# Testing Nanobody Mutations Against a Thioredoxin-like Fold Protein

The target is a thioredoxin-like fold domain-containing protein from Ligilactobacillus, and the sequence shown may be one domain of it.

Target sequence: MDKKNNLKLLLGISGLTAVAAMGWEHYRNHYNLDNHLSFAEKSIIFWQRKVYDQKIKFFIRLKAHNWNELLQNRDHFFVYIGTRNNSQCLSFAPRLSYAAQQAGTNVYYLDTTKEATNPILRHLLEDLQVKNPPALLCVDHGRIIRYDFDEKITDFINAHQN

Starting nanobody, the first baseline: QVQLVESGGGLVQAGGSLRLSCAASGRTSSINIMGWFRQAQGKEREFVATISTKSSDTYYTNSVKGRFTISRDDATNTVYLQMNSLKPEDTAIYYCAAYVPLPGYDDFPFEVELYWGQGTQVTVSS

Backbone model:
Amino acid sequence: MDKKNNLKLLLGISGLTAVAAMGWEHYRNHYNLDNHLSFAEKSIIFWQRKVYDQKIKFFIRLKAHNWNELLQNRDHFFVYIGTRNNSQCLSFAPRLSYAAQQAGTNVYYLDTTKEATNPILRHLLEDLQVKNPPALLCVDHGRIIRYDFDEKITDFINAHQN
Amino acid sequence: QVQLVESGGGLVQAGGSLRLSCAASGRTSSINIMGWFRQAQGKEREFVATISTKSSDTYYTNSVKGRFTISRDDATNTVYLQMNSLKPEDTAIYYCAAYVPLPGYDDFPFEVELYWGQGTQVTVSS
């Protein structure tokens, strides 16, 4: 075990495995545990961002100013709304990319990284009622169906796939 | 599951060099990232250098860029930290770490468990 170096990590496979089962985010927030130790955080974020940047290449990039054109040209589509600067997005987008590839489904990507300096993007996000990324929407004949993060991504895609 | 054994620490004069080694054993195929951390007396542990076991991409903390080099021998599951131009500020216990994805997640390393070696002391004298 940790000798005297104030290592706060739960050591032992059974403890980490039990915490990893389905409720890790809830458990971490309740007990103020961090699956990423603060001193490792920069390294973990760096590697997570590299994976994110690789996996979003499977999405179809969408600029905010092209939103209305997309609505006119497509009756049905999925759109992911997020940024590499948000920790929940770093976890979500690779899982979405994998699920979309398994389903053979295209997903558009509305990158929110420059929201603060892009008024068209900011107004679109307000119209879509997206305050905090990540968000996943199914747009079906102009109707917006929102992914609930308590639901499996594959269940949402399969239920709303055209 | 994963065991890490460090070696190569010691006492060296400022401006000198040391090479640390870390051999991984056990379920080494599950390791996505390996690297080095250090902890100076009275300080929190801090990131030094990491290397991907998949791409061999590297990442360094700013204070060691250009002086330290991380590398990996795939055949032996061993990572190395070549430390050149050592300074007294580099004095610390150096820990090897392995980043292993948590069970039940996709194959991406965004939720990881950290495994640690025992540590090896590096002391840099003026």

Every structure and every binding effect described here is computed, not measured in a laboratory. Both chains are numbered sequentially along the sequences shown, so the nanobody numbers do not follow an antibody numbering scheme.

## 1. T58S

T58 sits in CDR2 of the nanobody, where it makes only slight contact with F46 and W47 of the target. The mutation T58S keeps the hydroxyl group and removes a methyl group. What does such a small trim do?

Prediction: the effect is strongly negative, and the baseline stays as it is. The model finds no reliable placement for the mutant, so no new contacts can be read for S58. The slight contacts of T58 do not explain so large a loss.

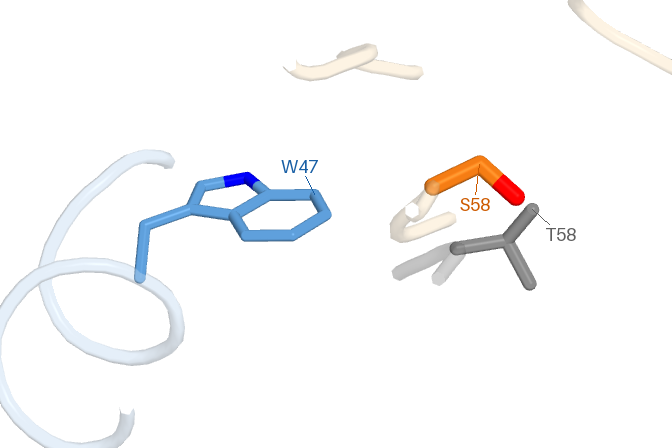
Close-up of T58S, with the old side chain in gray, the new one in orange and target residue W47 in blue. Dashes in these pictures mark polar contacts in a single prediction; the discussion ignores those that don't recur across predictions.

## 2. F110Q

F110 lies in CDR3. Its ring rests against Q48, S91 and R95 of the target, and its backbone hydrogen-bonds to Q48. The mutation F110Q puts a polar amide where the aromatic ring was. Can glutamine hold this position?

Prediction: the mutant is strongly destabilized as a complex, and F110 remains in the baseline. Its pose is too uncertain to show what Q110 touches. A likely reason is that glutamine lacks the broad, greasy surface of phenylalanine.

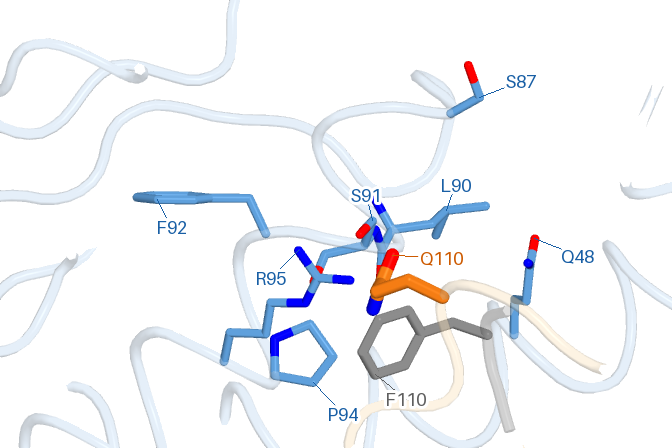
Close-up of F110Q, laid onto the earlier design's pose, with target residues Q48, S87, L90, S91, F92, P94 and R95.

## 3. T58M, L102I and F108Y

This mutant carries three mutations. T58M enlarges the CDR2 residue that lightly meets the target's F46 and W47. L102I reshapes a CDR3 side chain that has no lasting target contact. F108Y adds a hydroxyl to a CDR3 ring lying against V51, K55 and P94 of the target. How does the set perform together?

Prediction: the combination is expected to destabilize the complex by a large margin, so none of the three is carried forward. No dependable pose emerges. The added bulk at 58 or the added hydroxyl at 108 may be poorly accommodated, but the trial cannot tell which mutation does the harm.

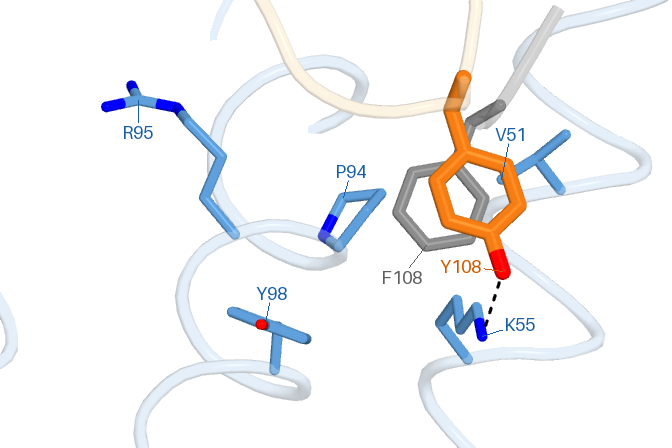
Close-up of F108Y, with target residues V51, K55, P94, R95 and Y98.

## 4. S52W

S52 is a small CDR2 residue resting on W47 of the target. The mutation S52W replaces it with the largest natural side chain, which is also aromatic. Does a second tryptophan suit a spot beside W47?

Prediction: the effect is strongly negative, and S52 stays. The model cannot place the mutant with confidence, so there are no contacts to credit to W52. Its size is the probable problem, since serine fits against W47 while taking up little room.

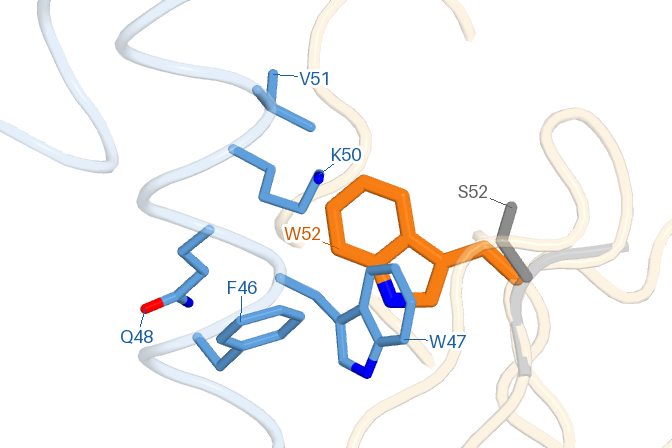
Close-up of S52W, laid onto the earlier design's pose, with target residues F46, W47, Q48, K50 and V51.

## 5. S52I

The same CDR2 position is changed again, from the same baseline. S52 still lies against the target's W47, and the mutation S52I offers a branched, greasy side chain, smaller than tryptophan but larger than serine. Is a medium-sized side chain acceptable?

Prediction: S52I is predicted to destabilize the complex heavily, and the baseline is unchanged. Once more the pose is unreliable and the new contacts are unknown. The result fits the idea that there is little spare room beside W47.

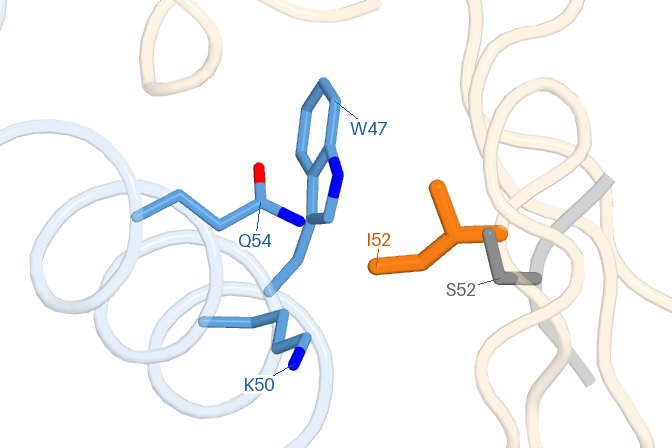
Close-up of S52I, with target residues W47, K50 and Q54.

## 6. D57P

D57, also in CDR2, touches W47 and K50 of the target and forms a salt bridge with K50. The mutation D57P swaps this acidic side chain for a rigid, uncharged ring. What happens when the charge goes?

Prediction: a large destabilization, so D57 is kept. The mutant has no trustworthy pose. Proline cannot form a salt bridge with the positively charged K50, which probably accounts for at least part of the loss.

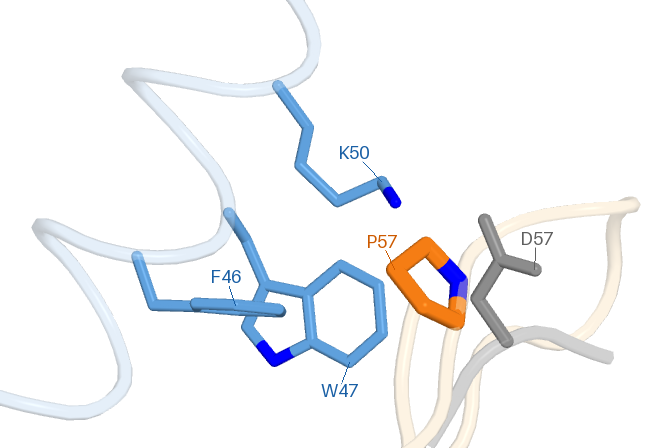
Close-up of D57P, laid onto the earlier design's pose, with target residues F46, W47 and K50.

## 7. D106E, F108S and F110D

Three CDR3 mutations arrive together. D106E lengthens an acidic side chain that has no steady contact with the target. F108S removes the ring lying against V51, K55 and P94 of the target. F110D replaces the ring that meets Q48, S91 and R95 with a short, charged group. Can the loop do without both rings?

Prediction: the effect of the set is strongly negative, and all three mutations are dropped. No confident arrangement is found. Losing two large aromatic surfaces at once is a plausible cause, though the shares of the three mutations cannot be separated.

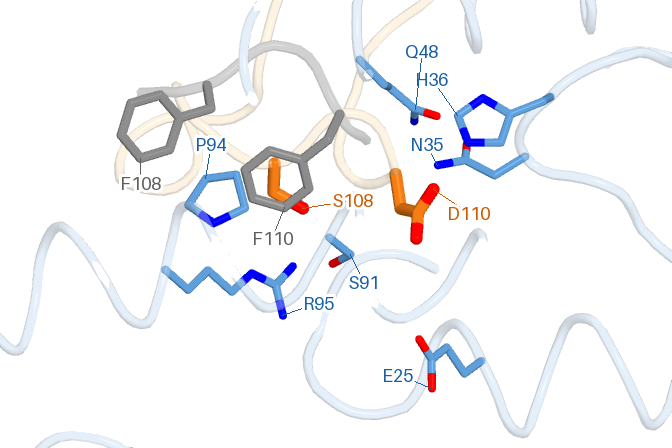
Close-up of F110D and F108S, laid onto the earlier design's pose, with target residues E25, N35, H36, Q48, S91, P94 and R95.

## 8. E111P

E111 follows F110 in CDR3 and has only marginal contact with Q48, S91 and R95 of the target. The mutation E111P removes a negative charge and introduces the most conformationally restricted residue. How does the loop respond?

Prediction: the effect is positive, and E111P enters the baseline. P111 itself has no steady contact, but the pose shifts around it. The backbone of D107 now hydrogen-bonds to K55 of the target, while D107 and F108 both reach Y98. In exchange, D57 loses its packing against K50, Y105 leaves R95, and the F110 backbone gives up its hydrogen bond to Q48. The benefit may come from proline favoring a useful loop shape, rather than from any contact of its own.

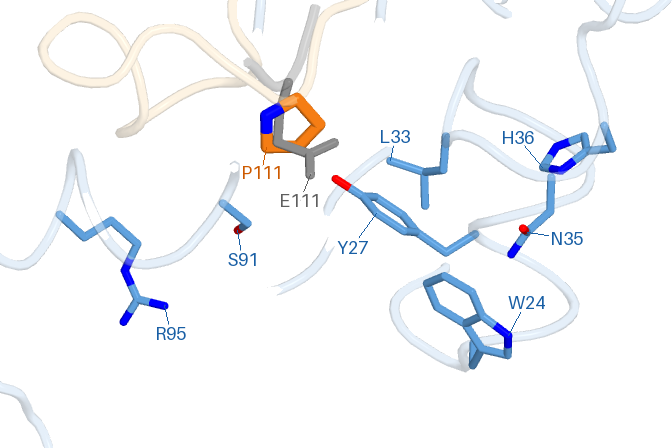
Close-up of E111P, with target residues W24, Y27, L33, N35, H36, S91 and R95.

## 9. N32Y

N32 is in CDR1 and makes no steady contact with the target. The mutation N32Y exchanges a short polar side chain for a long aromatic one. Can a residue that contributes no contact be put to use?

Prediction: N32Y is predicted to stabilize the complex, and it joins E111P in the baseline. The pose shifts, and Y32 now lies against V51 of the target. Tyrosine's greater reach and its ring probably let it cover this greasy side chain, which N32 leaves untouched.

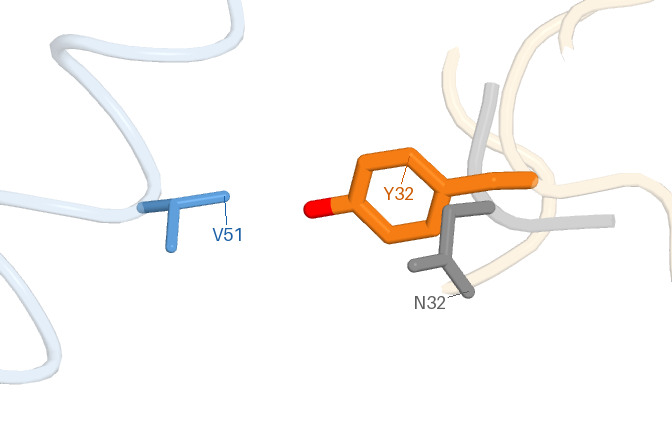
Close-up of N32Y, with target residue V51.

## 10. Y99E

Y99, in CDR3, hydrogen-bonds to S43 and rests on I44 of the target. The mutation Y99E removes the ring and adds a negative charge. Can glutamate stand in for tyrosine here?

Prediction: the complex is strongly destabilized, and Y99 stays in the baseline. The model gives no dependable pose for E99. Glutamate can still hydrogen-bond, so the likelier loss is the aromatic surface that covers I44.

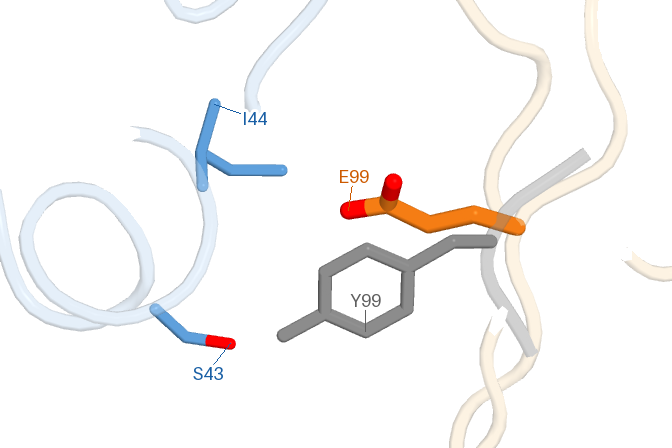
Close-up of Y99E, laid onto the earlier design's pose, with target residues S43 and I44.

## 11. T50A

T50 in CDR2 both hydrogen-bonds to W47 of the target and lies against it. The mutation T50A leaves a small, greasy stub with no hydroxyl. How much does that matter?

Prediction: the effect is strongly negative, and T50 is retained. The mutant's placement is uncertain, so A50 has no contacts to report. Alanine's side chain cannot hydrogen-bond, and that missing polar group is a reasonable suspect.

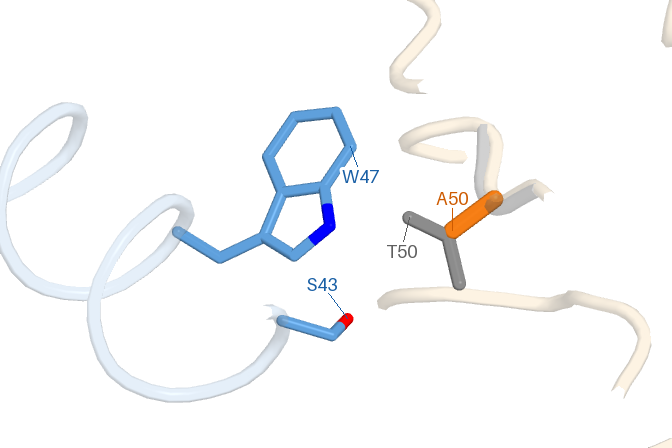
Close-up of T50A, laid onto the earlier design's pose, with target residues S43 and W47.

## 12. I33L, Y99E and P109N

I33L makes a subtle change of shape in CDR1, where I33 rests on W47 of the target. Y99E again replaces the CDR3 tyrosine that meets S43 and I44. P109N swaps a CDR3 proline lying against V51 for a flexible, polar residue. Do the two companions alter the outcome for Y99E?

Prediction: this mutant too is expected to be far worse than the baseline, and nothing is carried forward. No reliable pose is found. Since Y99E alone has already given a large loss on this same baseline, it is enough to account for the result, and the roles of I33L and P109N stay unknown.

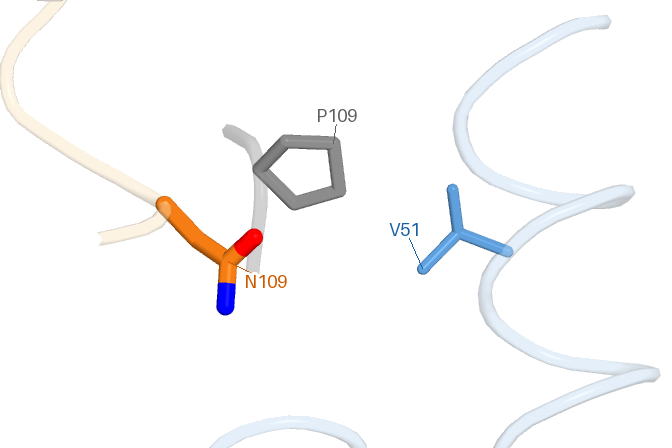
Close-up of P109N, laid onto the earlier design's pose, with target residue V51.

## 13. F110T

In the current baseline, F110 covers I44, W47, Q48 and V51 of the target. The mutation F110T leaves a much smaller side chain with a hydroxyl. Is threonine's mix of greasy and polar character enough?

Prediction: the complex is strongly destabilized, and F110 remains. This time the contacts can be read: T110 touches only Q48. As the pose shifts, F108 reaches W47, and P109 meets Q48 and P94. However, Y32 leaves V51, and D107 loses both its backbone hydrogen bond to K55 and its contact with Y98. Threonine is probably too small to cover the surface that phenylalanine fills.

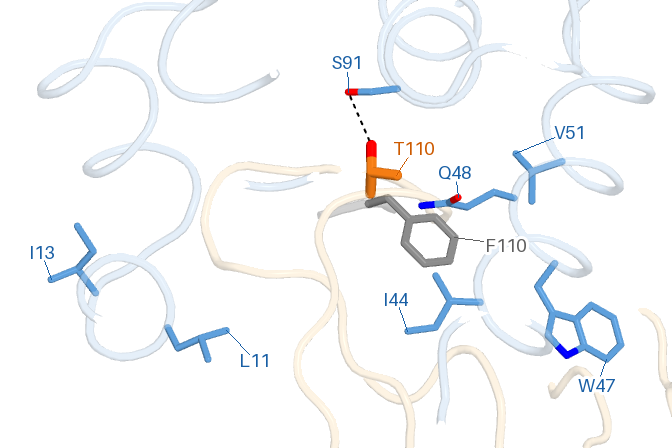
Close-up of F110T, with target residues L11, I13, I44, W47, Q48, V51 and S91.

## 14. I33V, D106E and L114I

I33V shortens the CDR1 side chain that rests on W47 of the target. D106E lengthens an acidic CDR3 side chain without steady contact. L114I reshapes a CDR3 residue that only grazes A40 of the target. What do three conservative mutations add up to?

Prediction: the combined effect is positive, and all three mutations enter the baseline beside E111P and N32Y. V33 still rests on W47, E106 still has no steady contact, and I114 still only grazes A40. The pose shifts so that D57 packs against K50 again, while Y59 loses its contact with W47. These changes do not clearly explain the gain, and no single mutation can be credited with it.

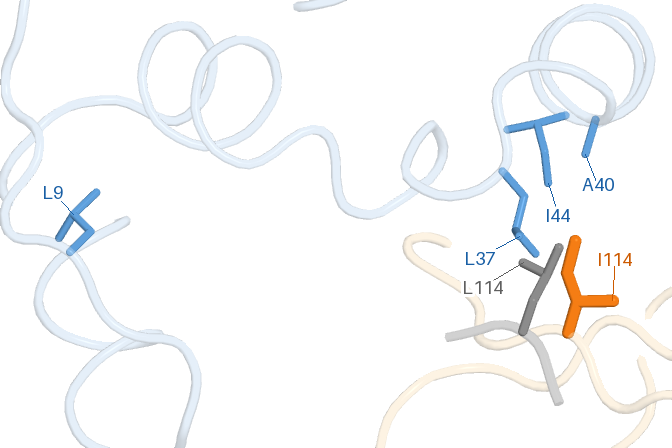
Close-up of L114I, with target residues L9, L37, A40 and I44.

## 15. D57V, Y99Q and F108I

D57V removes the CDR2 acid that touches W47 and K50 and forms a salt bridge with K50 of the target. Y99Q replaces the CDR3 tyrosine that bonds to S43 and covers I44. F108I trades the ring now lying against P94, R95 and Y98 for a branched, non-aromatic side chain. Can the interface absorb all three?

Prediction: the effect is strongly negative, and the baseline is unchanged. The mutant has no confident pose. The set removes one charge and two aromatic rings, a plausible reason for the loss, but the individual contributions are hidden.

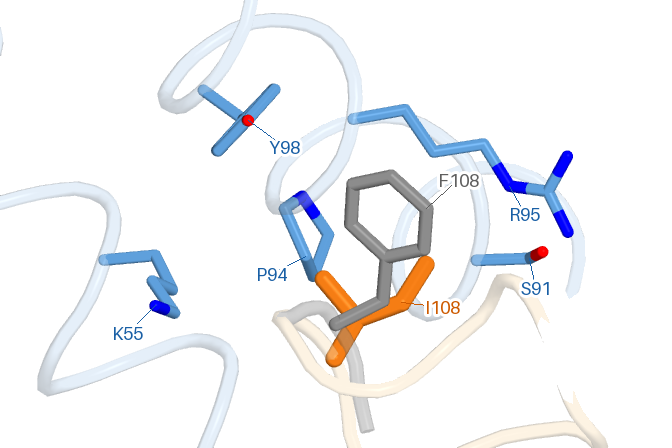
Close-up of F108I, laid onto the earlier design's pose, with target residues K55, S91, P94, R95 and Y98.

## 16. T58A

T58 still makes only slight contact with the target's F46 and W47. The mutation T58A strips away both the hydroxyl and a methyl group. Does this CDR2 position need either one?

Prediction: the effect is neutral, and the baseline keeps T58. A58 has the same faint contacts with F46 and W47. The hydroxyl therefore seems dispensable in this baseline, which leaves the earlier large loss with T58S unexplained.

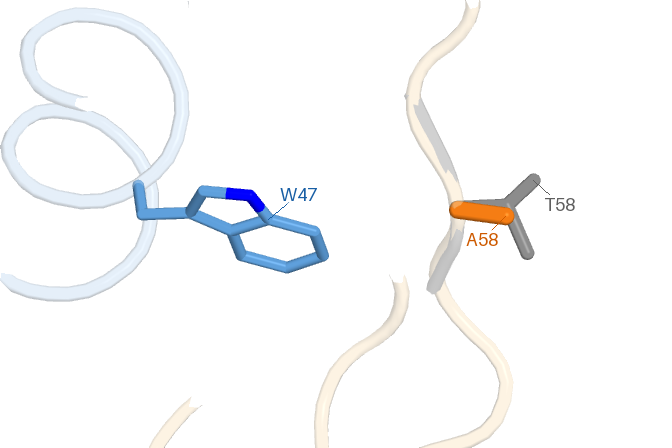
Close-up of T58A, with the old binder laid onto the new pose and target residue W47.

## 17. S52I

The CDR2 mutation S52I returns, now in a baseline carrying five mutations. S52 still rests on W47 of the target. Does the changed surrounding make room for isoleucine?

Prediction: S52I is again predicted to destabilize the complex strongly, so S52 stays. There is still no dependable pose. Isoleucine's extra bulk remains the likely obstacle, and the altered baseline does not relieve it.

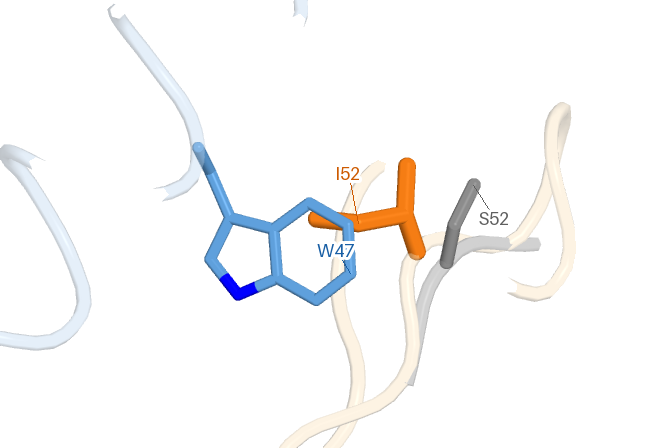
Close-up of S52I, laid onto the earlier design's pose, with target residue W47.

## 18. P111G

P111, the CDR3 proline introduced earlier, now makes marginal contact with D34 and R95 of the target. The mutation P111G replaces the most restricted residue with the most flexible one. Does the loop keep its arrangement?

Prediction: the effect is strongly negative, and P111 is kept. G111 only grazes L9, and the pose shifts. F110 gains contact with S91, and V112 with I44, but Y32 leaves V51, E44 loses its hydrogen bond to S38, and D57 no longer packs on K50. Glycine's flexibility probably lets the loop drift from the favored shape.

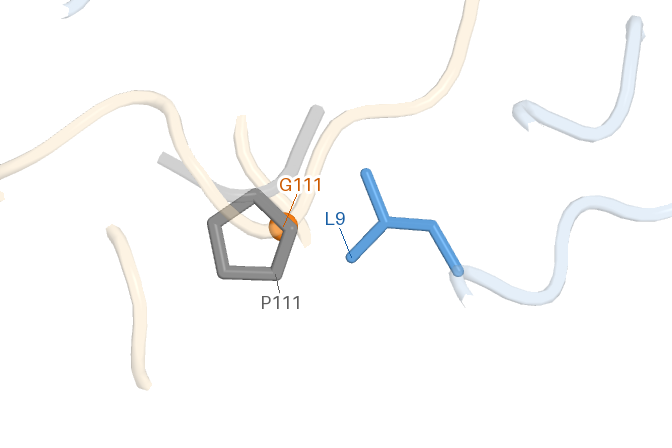
Close-up of P111G, with the old binder laid onto the new pose and target residue L9.

## The best design

The best design overall is the baseline set in trial 14. It carries N32Y, I33V, D106E, E111P and L114I, and is predicted to form a far more stable complex than the starting nanobody.

Final nanobody: QVQLVESGGGLVQAGGSLRLSCAASGRTSSIYVMGWFRQAQGKEREFVATISTKSSDTYYTNSVKGRFTISRDDATNTVYLQMNSLKPEDTAIYYCAAYVPLPGYEDFPFPVEIYWGQGTQVTVSS

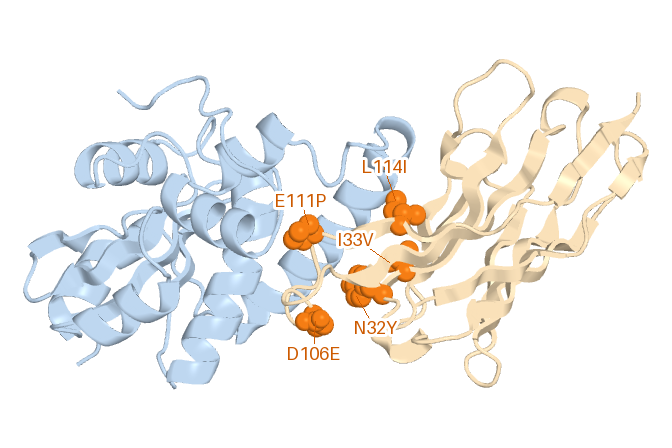
The whole final complex, with the target in pale blue, the binder in pale orange and the side chains that differ from the start as orange spheres.

## What this target wants from a binder

The predictions favor a nanobody built closely around the target's W47. In CDR2, they favor a small residue at 52, since both tryptophan and isoleucine bring large losses. They favor threonine at 50, where alanine fails, and an acid at 57, where D57 pairs with K50. Proline fails there alone, and valine fails as part of a group.

In CDR3, position 110 calls for a large aromatic side chain to cover I44, W47, Q48 and V51. Glutamine and threonine each fail alone, and aspartate fails in a group. Y99 suits S43 and I44 by joining a hydrogen bond to a greasy surface. Glutamate fails there alone, while glutamine is tested only in company. F108 lies against P94, R95 and Y98, and phenylalanine is the safest choice, but tyrosine, serine and isoleucine all fail only within groups, so its importance is less certain.

Some helpful positions do little direct touching. Proline at 111 is favored over both glutamate and glycine, probably because it steadies the loop. In CDR1, tyrosine at 32 gains V51, and valine at 33 keeps its place on W47, although the benefit of I33V cannot be separated from that of D106E and L114I.

Position 58 gives no simple rule: serine does badly in the first baseline, while alanine is neutral in a later one. The framework residues F37, E44, R45, F47 and W116 also meet the target, around S38, F39, A40 and S43, but none of them is tested here.

What the predictions advise against is bulk at 52, loss of the acid at 57, small or polar substitutes at 110, and a flexible residue at 111.